# Side-chain swaps in a minibinder against pyroglutamyl-peptidase I

Target, pyroglutamyl-peptidase I: MPPAVIAAHQQEEPNASTSAVAQHPHHRPHRIFKVYVTGFGSFEGITENASFHVAAHLPSTLDKKYTSHASDAIKAQDLHVEITGHPTPVTVAYATVEELVPKLYEELVDVDLFVHIGVAPFDYYQVETRARRRPYGPPEGKPDGRKDVDGKWPVDNSADRAARGKVPDEVSEIVTGLDVAGICETLAGIYRDENAEGNADWEAPRVSDDAGLYLCEFILYNSMAEAVYGAGYKTGQLESKPVSDPEARPPSTSRAVFIHIPSDTEEKSLEKSVESVKRIIGAIAVQRVS

Starting binder: MSERDREALREFEAHLRALPLEARRGVMKMARRHADRLSPEVREALEEVGRRVEALPDPGGPPSKQKMNEAADVFHREILPSGRSAELFV

Co-folded model of the target and the binder:
Amino acid sequence: MPPAVIAAHQQEEPNASTSAVAQHPHHRPHRIFKVYVTGFGSFEGITENASFHVAAHLPSTLDKKYTSHASDAIKAQDLHVEITGHPTPVTVAYATVEELVPKLYEELVDVDLFVHIGVAPFDYYQVETRARRRPYGPPEGKPDGRKDVDGKWPVDNSADRAARGKVPDEVSEIVTGLDVAGICETLAGIYRDENAEGNADWEAPRVSDDAGLYLCEFILYNSMAEAVYGAGYKTGQLESKPVSDPEARPPSTSRAVFIHIPSDTEEKSLEKSVESVKRIIGAIAVQRVS
Amino acid sequence: MSERDREALREFEAHLRALPLEARRGVMKMARRHADRLSPEVREALEEVGRRVEALPDPGGPPSKQKMNEAADVFHREILPSGRSAELFV
Repeated sequence: MPPAVIAAHQQEEPNASTSAVAQHPHHRPHRIFKVYVTGFGSFEGITENASFHVAAHLPSTLDKKYTSHASDAIKAQDLHVEITGHPTPVTVAYATVEELVPKLYEELVDVDLFVHIGVAPFDYYQVETRARRRPYGPPEGKPDGRKDVDGKWPVDNSADRAARGKVPDEVSEIVTGLDVAGICETLAGIYRDENAEGNADWEAPRVSDDAGLYLCEFILYNSMAEAVYGAGYKTGQLESKPVSDPEARPPSTSRAVFIHIPSDTEEKSLEKSVESVKRIIGAIAVQRVS
Repeated sequence: MSERDREALREFEAHLRALPLEARRGVMKMARRHADRLSPEVREALEEVGRRVEALPDPGGPPSKQKMNEAADVFHREILPSGRSAELFV
């Protein structure tokens, strides 16, 4: 008479968490693109700096309409753009920037894009393509120009004190890995369509290769230098890989950008600048994840 | 208004004339921010410079921030009271 075997076998509980994300309708993977934004404080002749106002009024999450020009492949990744503003205006001082930028990169290892904003005396927007290492001091024969709020120039008229010993001596400038012309061209196409519909009067941002050899260019140089050469930053700090493409790691100089906005502080001007910066961030995010 | 002031304004205007229109307007926007620090005579002469240079034809092309900074340096050194700053890009 064969014994009846009751299989009261204790099974290991199925690991629903290892398979549930892909199979559970409420746990879809999505891609997060993290942005950190700085703006400058007041300076002599500028009682309110529009760049900090803009940085402080960006939304914490970017509406999906700002990335709607992305390919179907990117849209399938469910791209989310998250924006954090630096809580205080950056003092217009070389020493402040030299201290701040390394700390930001050391603390914010998961930020995909640092956006630095400053003002220019134009009524249009610019995206900068490079930052020079020097000279951040008086022009030859002009002994008092371009001192900061502390009445100073950087040591050796050079932007690399915070990055000293990190940036090779032969480097005279850092060029962005972003396709800035492509970003501006994308926005020009979007704006042309919107303007033709009578909905707006937008001008696309312009490509610029001259950020002005003052605090705007200085912070961009230091940011890109930390992104590429920082002692606490190795290639591993960008090793969060996209879900769909482990080889689509952005170049380190694509991790920072500088946007010049109008200096005007009228409410309508500031609202336009907030909108323009949102549109630029969206175009950059799409390019970076493409 | 002194002859020194007139010479400084002529030098400033010469630098502005070498710029495309958008750059001339940008430098004048900066200079106007400091108008309350100028004597009434210098302030009026500065506005006359602005009217002249903004009426010139626009040769086009992207503004050079370096050339704009050169014009701002003349304004800062020769026209502003000592200890003021004339920065364009902040």

All structures here are computed, and each change is judged from the predicted interface, with nothing measured.

Round 1. With glutamine in place of Arg37 and glutamate in place of Arg77, the binder ranks better. Position 37, in helix 2, only grazes the target's Glu44 before and after. In helix 4, Arg77 holds a positive charge near the target's Lys142, whereas glutamate settles against that lysine. Relief of repulsion is the likely benefit, though neither swap is tested alone. Both carry forward into the incumbent, the best design so far.

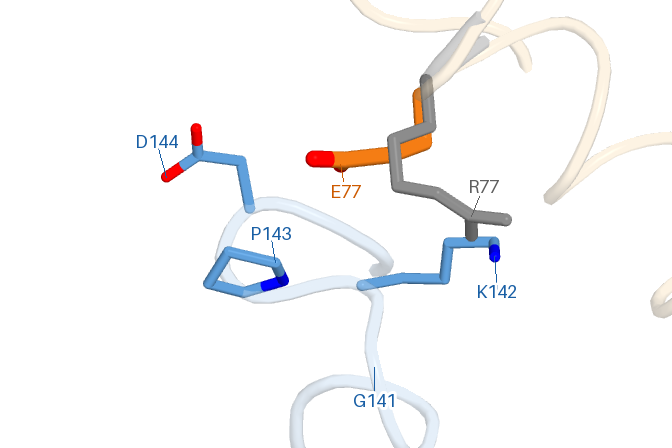
Glutamate in place of Arg77 near Lys142, Pro143 and Asp144, with the old side chain gray, the new one orange and target residues blue. Only one of the repeated predictions is pictured each time, with dashes for its possible hydrogen bonds; the text counts only contacts that most of the models share.

Round 2. Glutamate in place of Asp73 and isoleucine in place of Glu77 rank far worse than the incumbent. Asp73, in helix 4, forms a salt bridge with the target's Arg146 and rests on Pro139 and Lys142. The longer glutamate keeps the charge but loses the bridge, while isoleucine finds no stable partner. Together they appear to release this target loop.

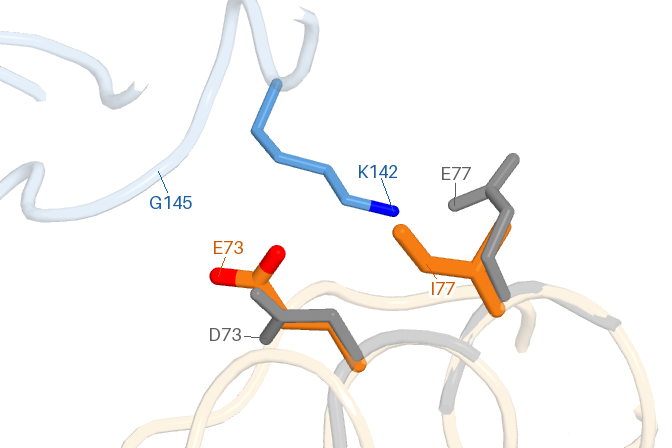
Glutamate in place of Asp73 and isoleucine in place of Glu77, with the target's Lys142 and Gly145 and the old binder overlaid on the new pose.

Round 3. Threonine in place of Gln66 and isoleucine in place of Ser85 leave the ranking about level, and the incumbent stays. In helix 4, threonine adds side-chain hydrogen bonds to the target's Arg132 and Asp210. In the binder's tail, isoleucine gives up serine's backbone hydrogen bond to the target's Glu44 and only brushes Phe43. Gain and loss may cancel.

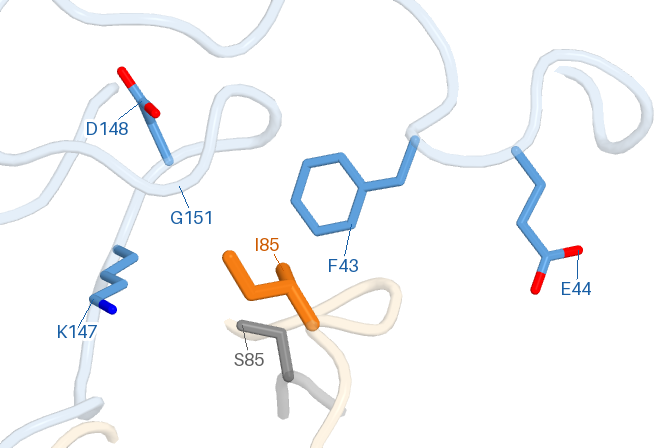
Isoleucine in place of Ser85, with the target's Phe43, Glu44, Lys147 and Asp148.

Round 4. The design ranks lower with isoleucine in place of Glu87 and tryptophan in place of Val90, both in the tail. Isoleucine loses glutamate's contacts with the target's Phe43, Arg146 and Tyr214. The terminal valine nestles among the target's Phe43, Ile46, Val92 and Tyr214, its backbone bonded to Val119. Tryptophan lies instead against Ala120, Pro121 and Phe122 and bonds to the backbone of Leu215 and Cys216, suggesting it is too large for valine's site.

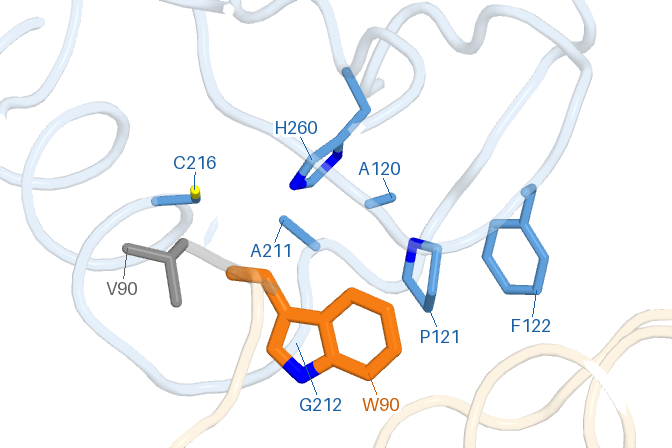
Tryptophan in place of Val90, with the target's Ala120, Pro121, Phe122 and Cys216.

Round 5. Given alanine in place of Glu22 and isoleucine in place of Phe89, the modelled interaction gets much weaker and the binder shifts. Alanine cannot keep the salt bridge from helix 2 to the target's Arg206. In the tail, isoleucine still meets the target's Ala120 and Pro121 but loses Phe122, which may need a broad ring against it. Either loss could be responsible.

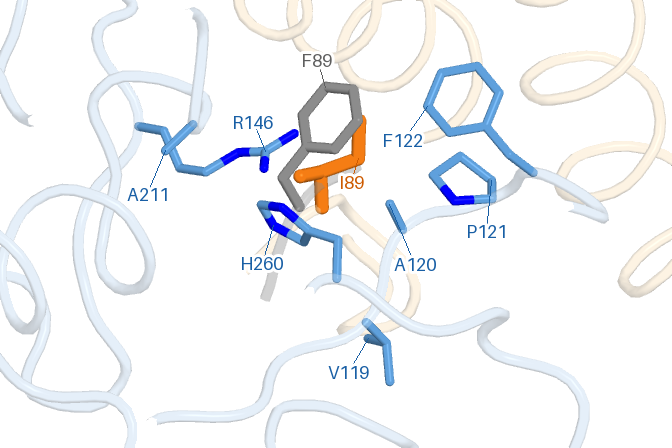
Isoleucine in place of Phe89, with the target's Ala120, Pro121, Phe122 and Arg146.

Round 6. Isoleucine in place of Asp73, together with phenylalanine in place of Glu87, ranks worse. The new side chains preserve much of the packing, isoleucine on the target's Pro139 and Lys142 and phenylalanine on Phe43 and Tyr214. Both salt bridges to the target's Arg146 disappear, however, and nonpolar contact seems a poor substitute for pairing its charge.

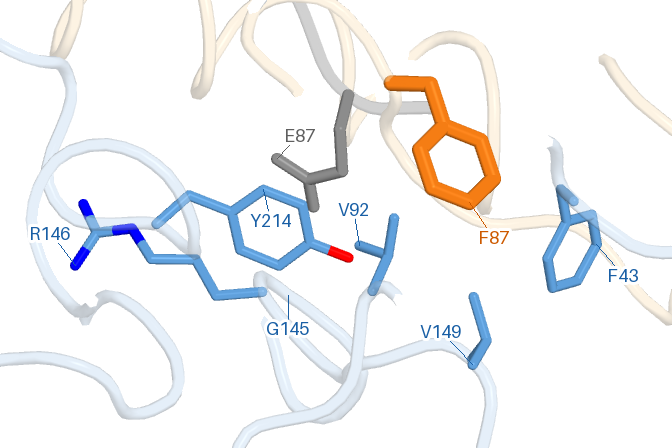
Phenylalanine in place of Glu87, with the target's Phe43, Arg146 and Tyr214.

Round 7. Methionine in place of Phe89 and glutamate in place of Val90 rank far lower, in an altered pose. Of the target residues under the ring, methionine retains only Pro121. Glutamate hydrogen-bonds to the target's Asn49 but abandons Phe43, Ile46 and Tyr214. A charge is probably costly in such nonpolar surroundings, and the reduced packing at 89 may add to the damage.

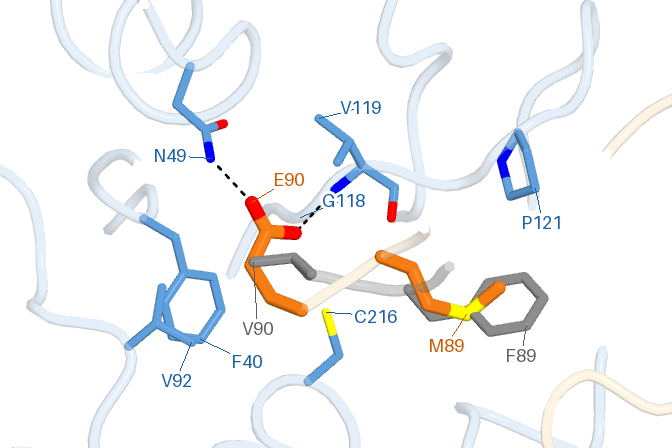
Methionine in place of Phe89 and glutamate in place of Val90, with the target's Phe40, Asn49, Val92, Val119 and Pro121.

Round 8. With phenylalanine in place of Glu22 and arginine in place of Lys65, the design ranks far worse. Lys65, in helix 4, forms a salt bridge with the target's Glu128 and hydrogen bonds with Gln126, Ser208 and the Asp210 backbone. Arginine's broader tip may not fit that arrangement, and phenylalanine cannot pair with the target's Arg206. The new pose is too uncertain for its contacts to settle the matter.

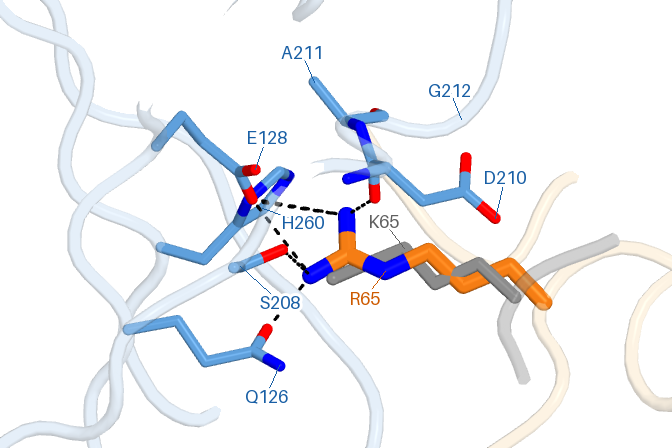
Arginine in place of Lys65, with the target's Gln126, Glu128, Ser208 and Asp210.

Round 9. The modelled interaction weakens sharply with leucine in place of Gly26 and histidine in place of Glu77. Glycine, in helix 2, just skims the target's Pro121. Leucine presses on Phe122, the binder moves, and its Lys29 loses the target's Pro121 and Asp264. Histidine also lets go of the target's Lys142, so crowding at 26 is only one possible cause.

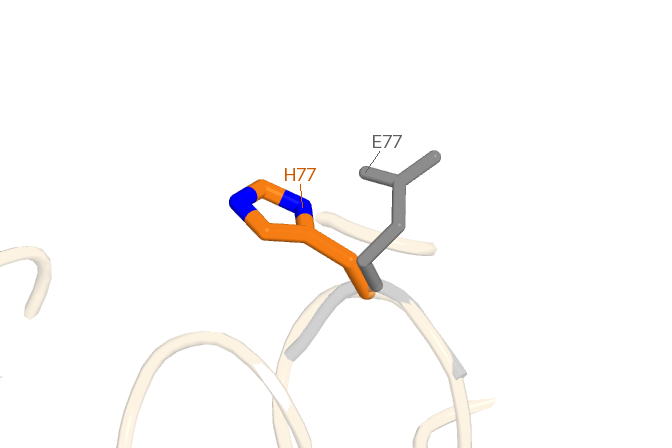
Histidine in place of Glu77, with the old binder overlaid on the new pose and no target residue near enough to draw.

Round 10. Methionine in place of Glu78 and methionine in place of Glu87 rank about even with the incumbent, which stays. Position 78, in helix 4, has little contact to lose. Met87 still lies on the target's Phe43 and Tyr214 but drops the bonds to Arg146. That salt bridge thus looks dispensable here, perhaps because the binder retains Asp73, which round 6 removes.

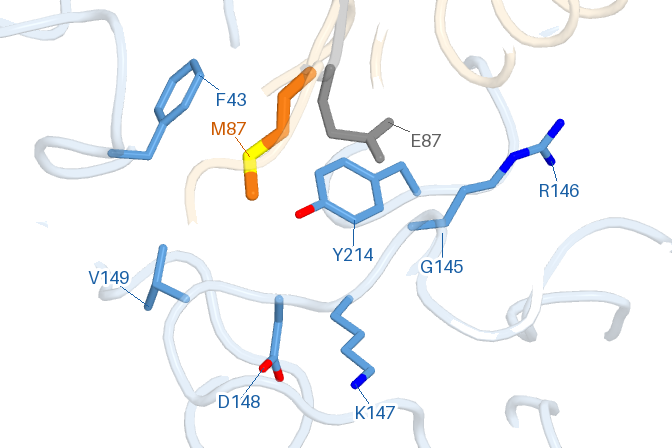
Methionine in place of Glu87, with the target's Phe43, Arg146 and Tyr214.

Round 11. Arginine in place of Glu22 and glutamate in place of Asp73 rank much lower. Arginine finds salt bridges with the target's Asp123 and Glu203, but brings its positive charge close to Arg206, formerly a partner. As in round 2, Glu73 fails to bridge to the target's Arg146. The new pairings apparently cannot make up for the old ones.

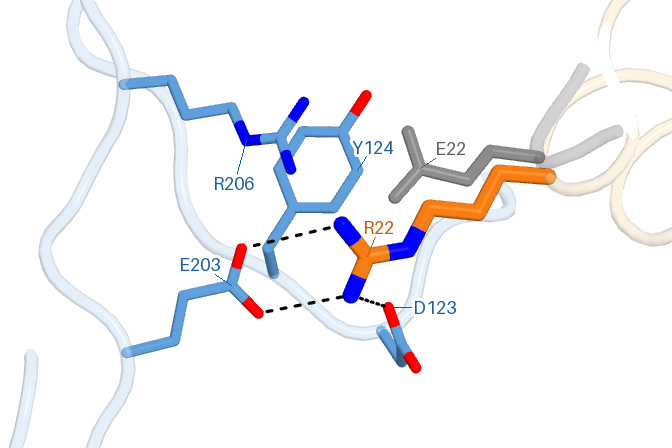
Arginine in place of Glu22, with the target's Asp123, Tyr124, Glu203 and Arg206.

Round 12. With aspartate in place of Glu22 and methionine in place of Leu88, the modelled interaction gets stronger. The shorter acid keeps the salt bridge to the target's Arg206 and also rests on and hydrogen-bonds to Tyr124. In the tail, methionine lies on the target's Pro121 just as leucine does. The binder's Lys65 also regains contacts with the target's Asp210 and Gly212. Aspartate has the more visible effect, though the credit cannot be divided. Both swaps join the incumbent.

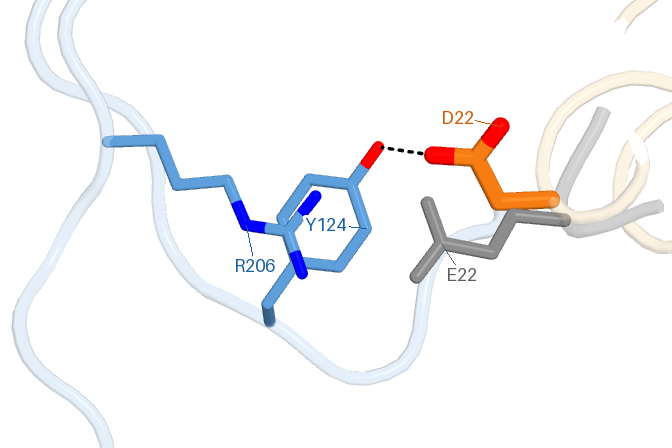
Aspartate in place of Glu22, with the target's Tyr124 and Arg206.

Round 13. Leucine in place of Ala23 and glycine in place of Lys65 rank far below the new incumbent, and the pose changes. Leucine, in helix 2, adds packing on the target's Phe122. Glycine keeps only backbone hydrogen bonds to the target's Asp210, forfeiting Gln126, Glu128 and Ser208. Emptying that polar site is the likelier cause, although added bulk at 23 could contribute.

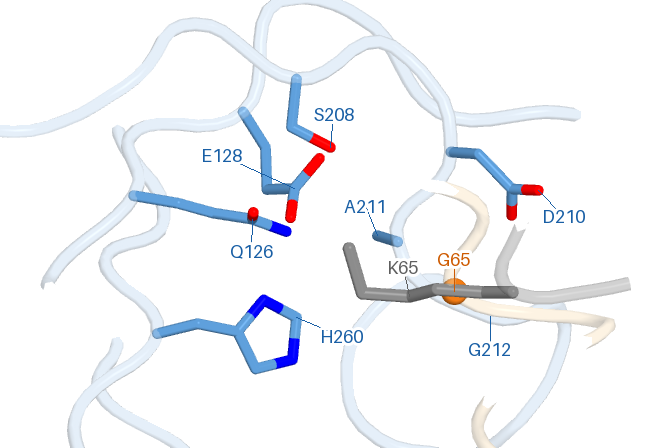
Glycine in place of Lys65, with the target's Gln126, Glu128, Ser208 and Asp210.

Round 14. The design ranks far worse with isoleucine in place of Gly26 and aspartate in place of Glu77. Isoleucine leans on the target's Pro121 and Phe122, the binder shifts, and its Asp22 parts from the target's Tyr124 and Arg206. Aspartate at 77 keeps the charge yet loses the target's Lys142 and Pro143, whether through shorter reach or the changed pose.

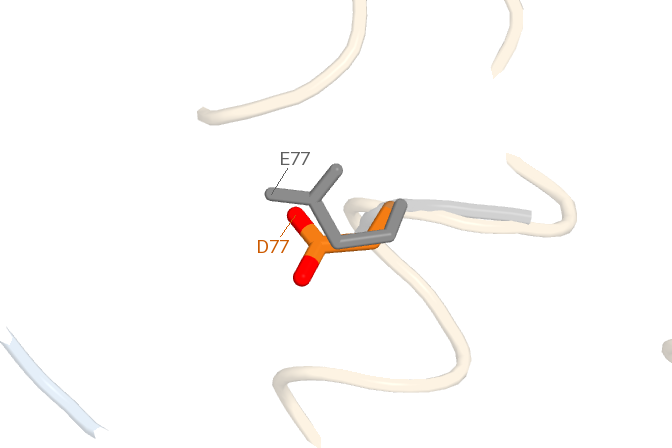
Aspartate in place of Glu77, with the old binder overlaid on the new pose and no target residue within drawing range.

Round 15. Tryptophan in place of Asp22 and serine in place of Gly26 make the modelled interaction much weaker. Tryptophan covers the target's Phe122 and Tyr124 but loses the hydrogen bond to Tyr124 and the bridge to Arg206. Serine also meets Phe122, and the binder shifts, as with every replacement of Gly26. Helix 2 may have little room there.

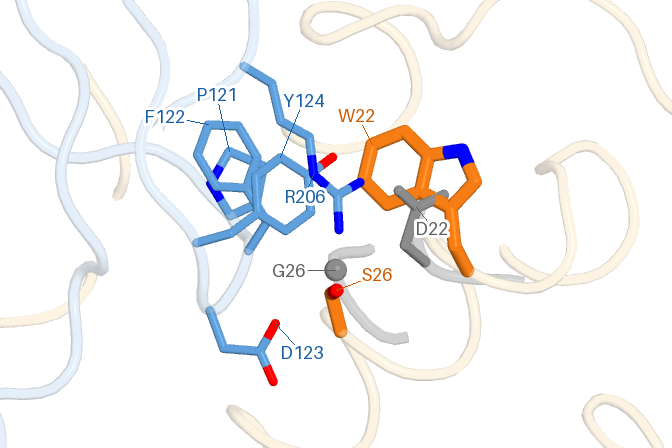
Tryptophan in place of Asp22 and serine in place of Gly26, with the target's Pro121, Phe122, Tyr124 and Arg206.

The best design is the incumbent from round 12, which carries Asp22, Gln37, Glu77 and Met88. It ranks far better than the start, and its interface is predicted with confidence.

Final binder: MSERDREALREFEAHLRALPLDARRGVMKMARRHADQLSPEVREALEEVGRRVEALPDPGGPPSKQKMNEAADVFHEEILPSGRSAEMFV

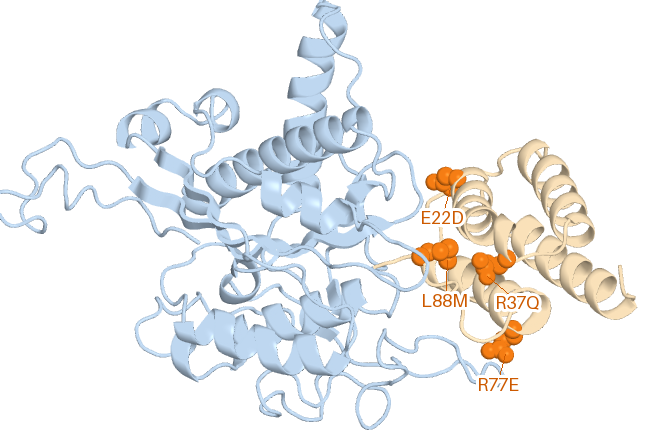
The whole final complex, with the target pale blue, the binder pale orange and side chains that differ from the start as orange spheres.

Since every round pairs its swaps, preferences at single positions remain inferences. The predictions favor a binder with lysine at 65, reaching the target's Gln126, Glu128 and Ser208, and with well-placed acids facing the target's basic residues. These are aspartate at 22 for Arg206 and neighboring Tyr124, aspartate at 73 for Arg146, and glutamate at 77 beside Lys142. Length seems to matter as well as charge.

In the binder's tail, they favor phenylalanine at 89 across the target's Ala120, Pro121 and Phe122, and a small nonpolar valine at 90 among Phe43, Val92 and Tyr214. Position 88 accepts leucine or methionine on the target's Pro121, and 87 tolerates methionine with Asp73 present. They disfavor any side chain tried at Gly26, a positive charge facing the target's Arg206 or Lys142, bulk or charge at 90, and giving up the polar bonds at 22, 65 or 73 for extra nonpolar packing.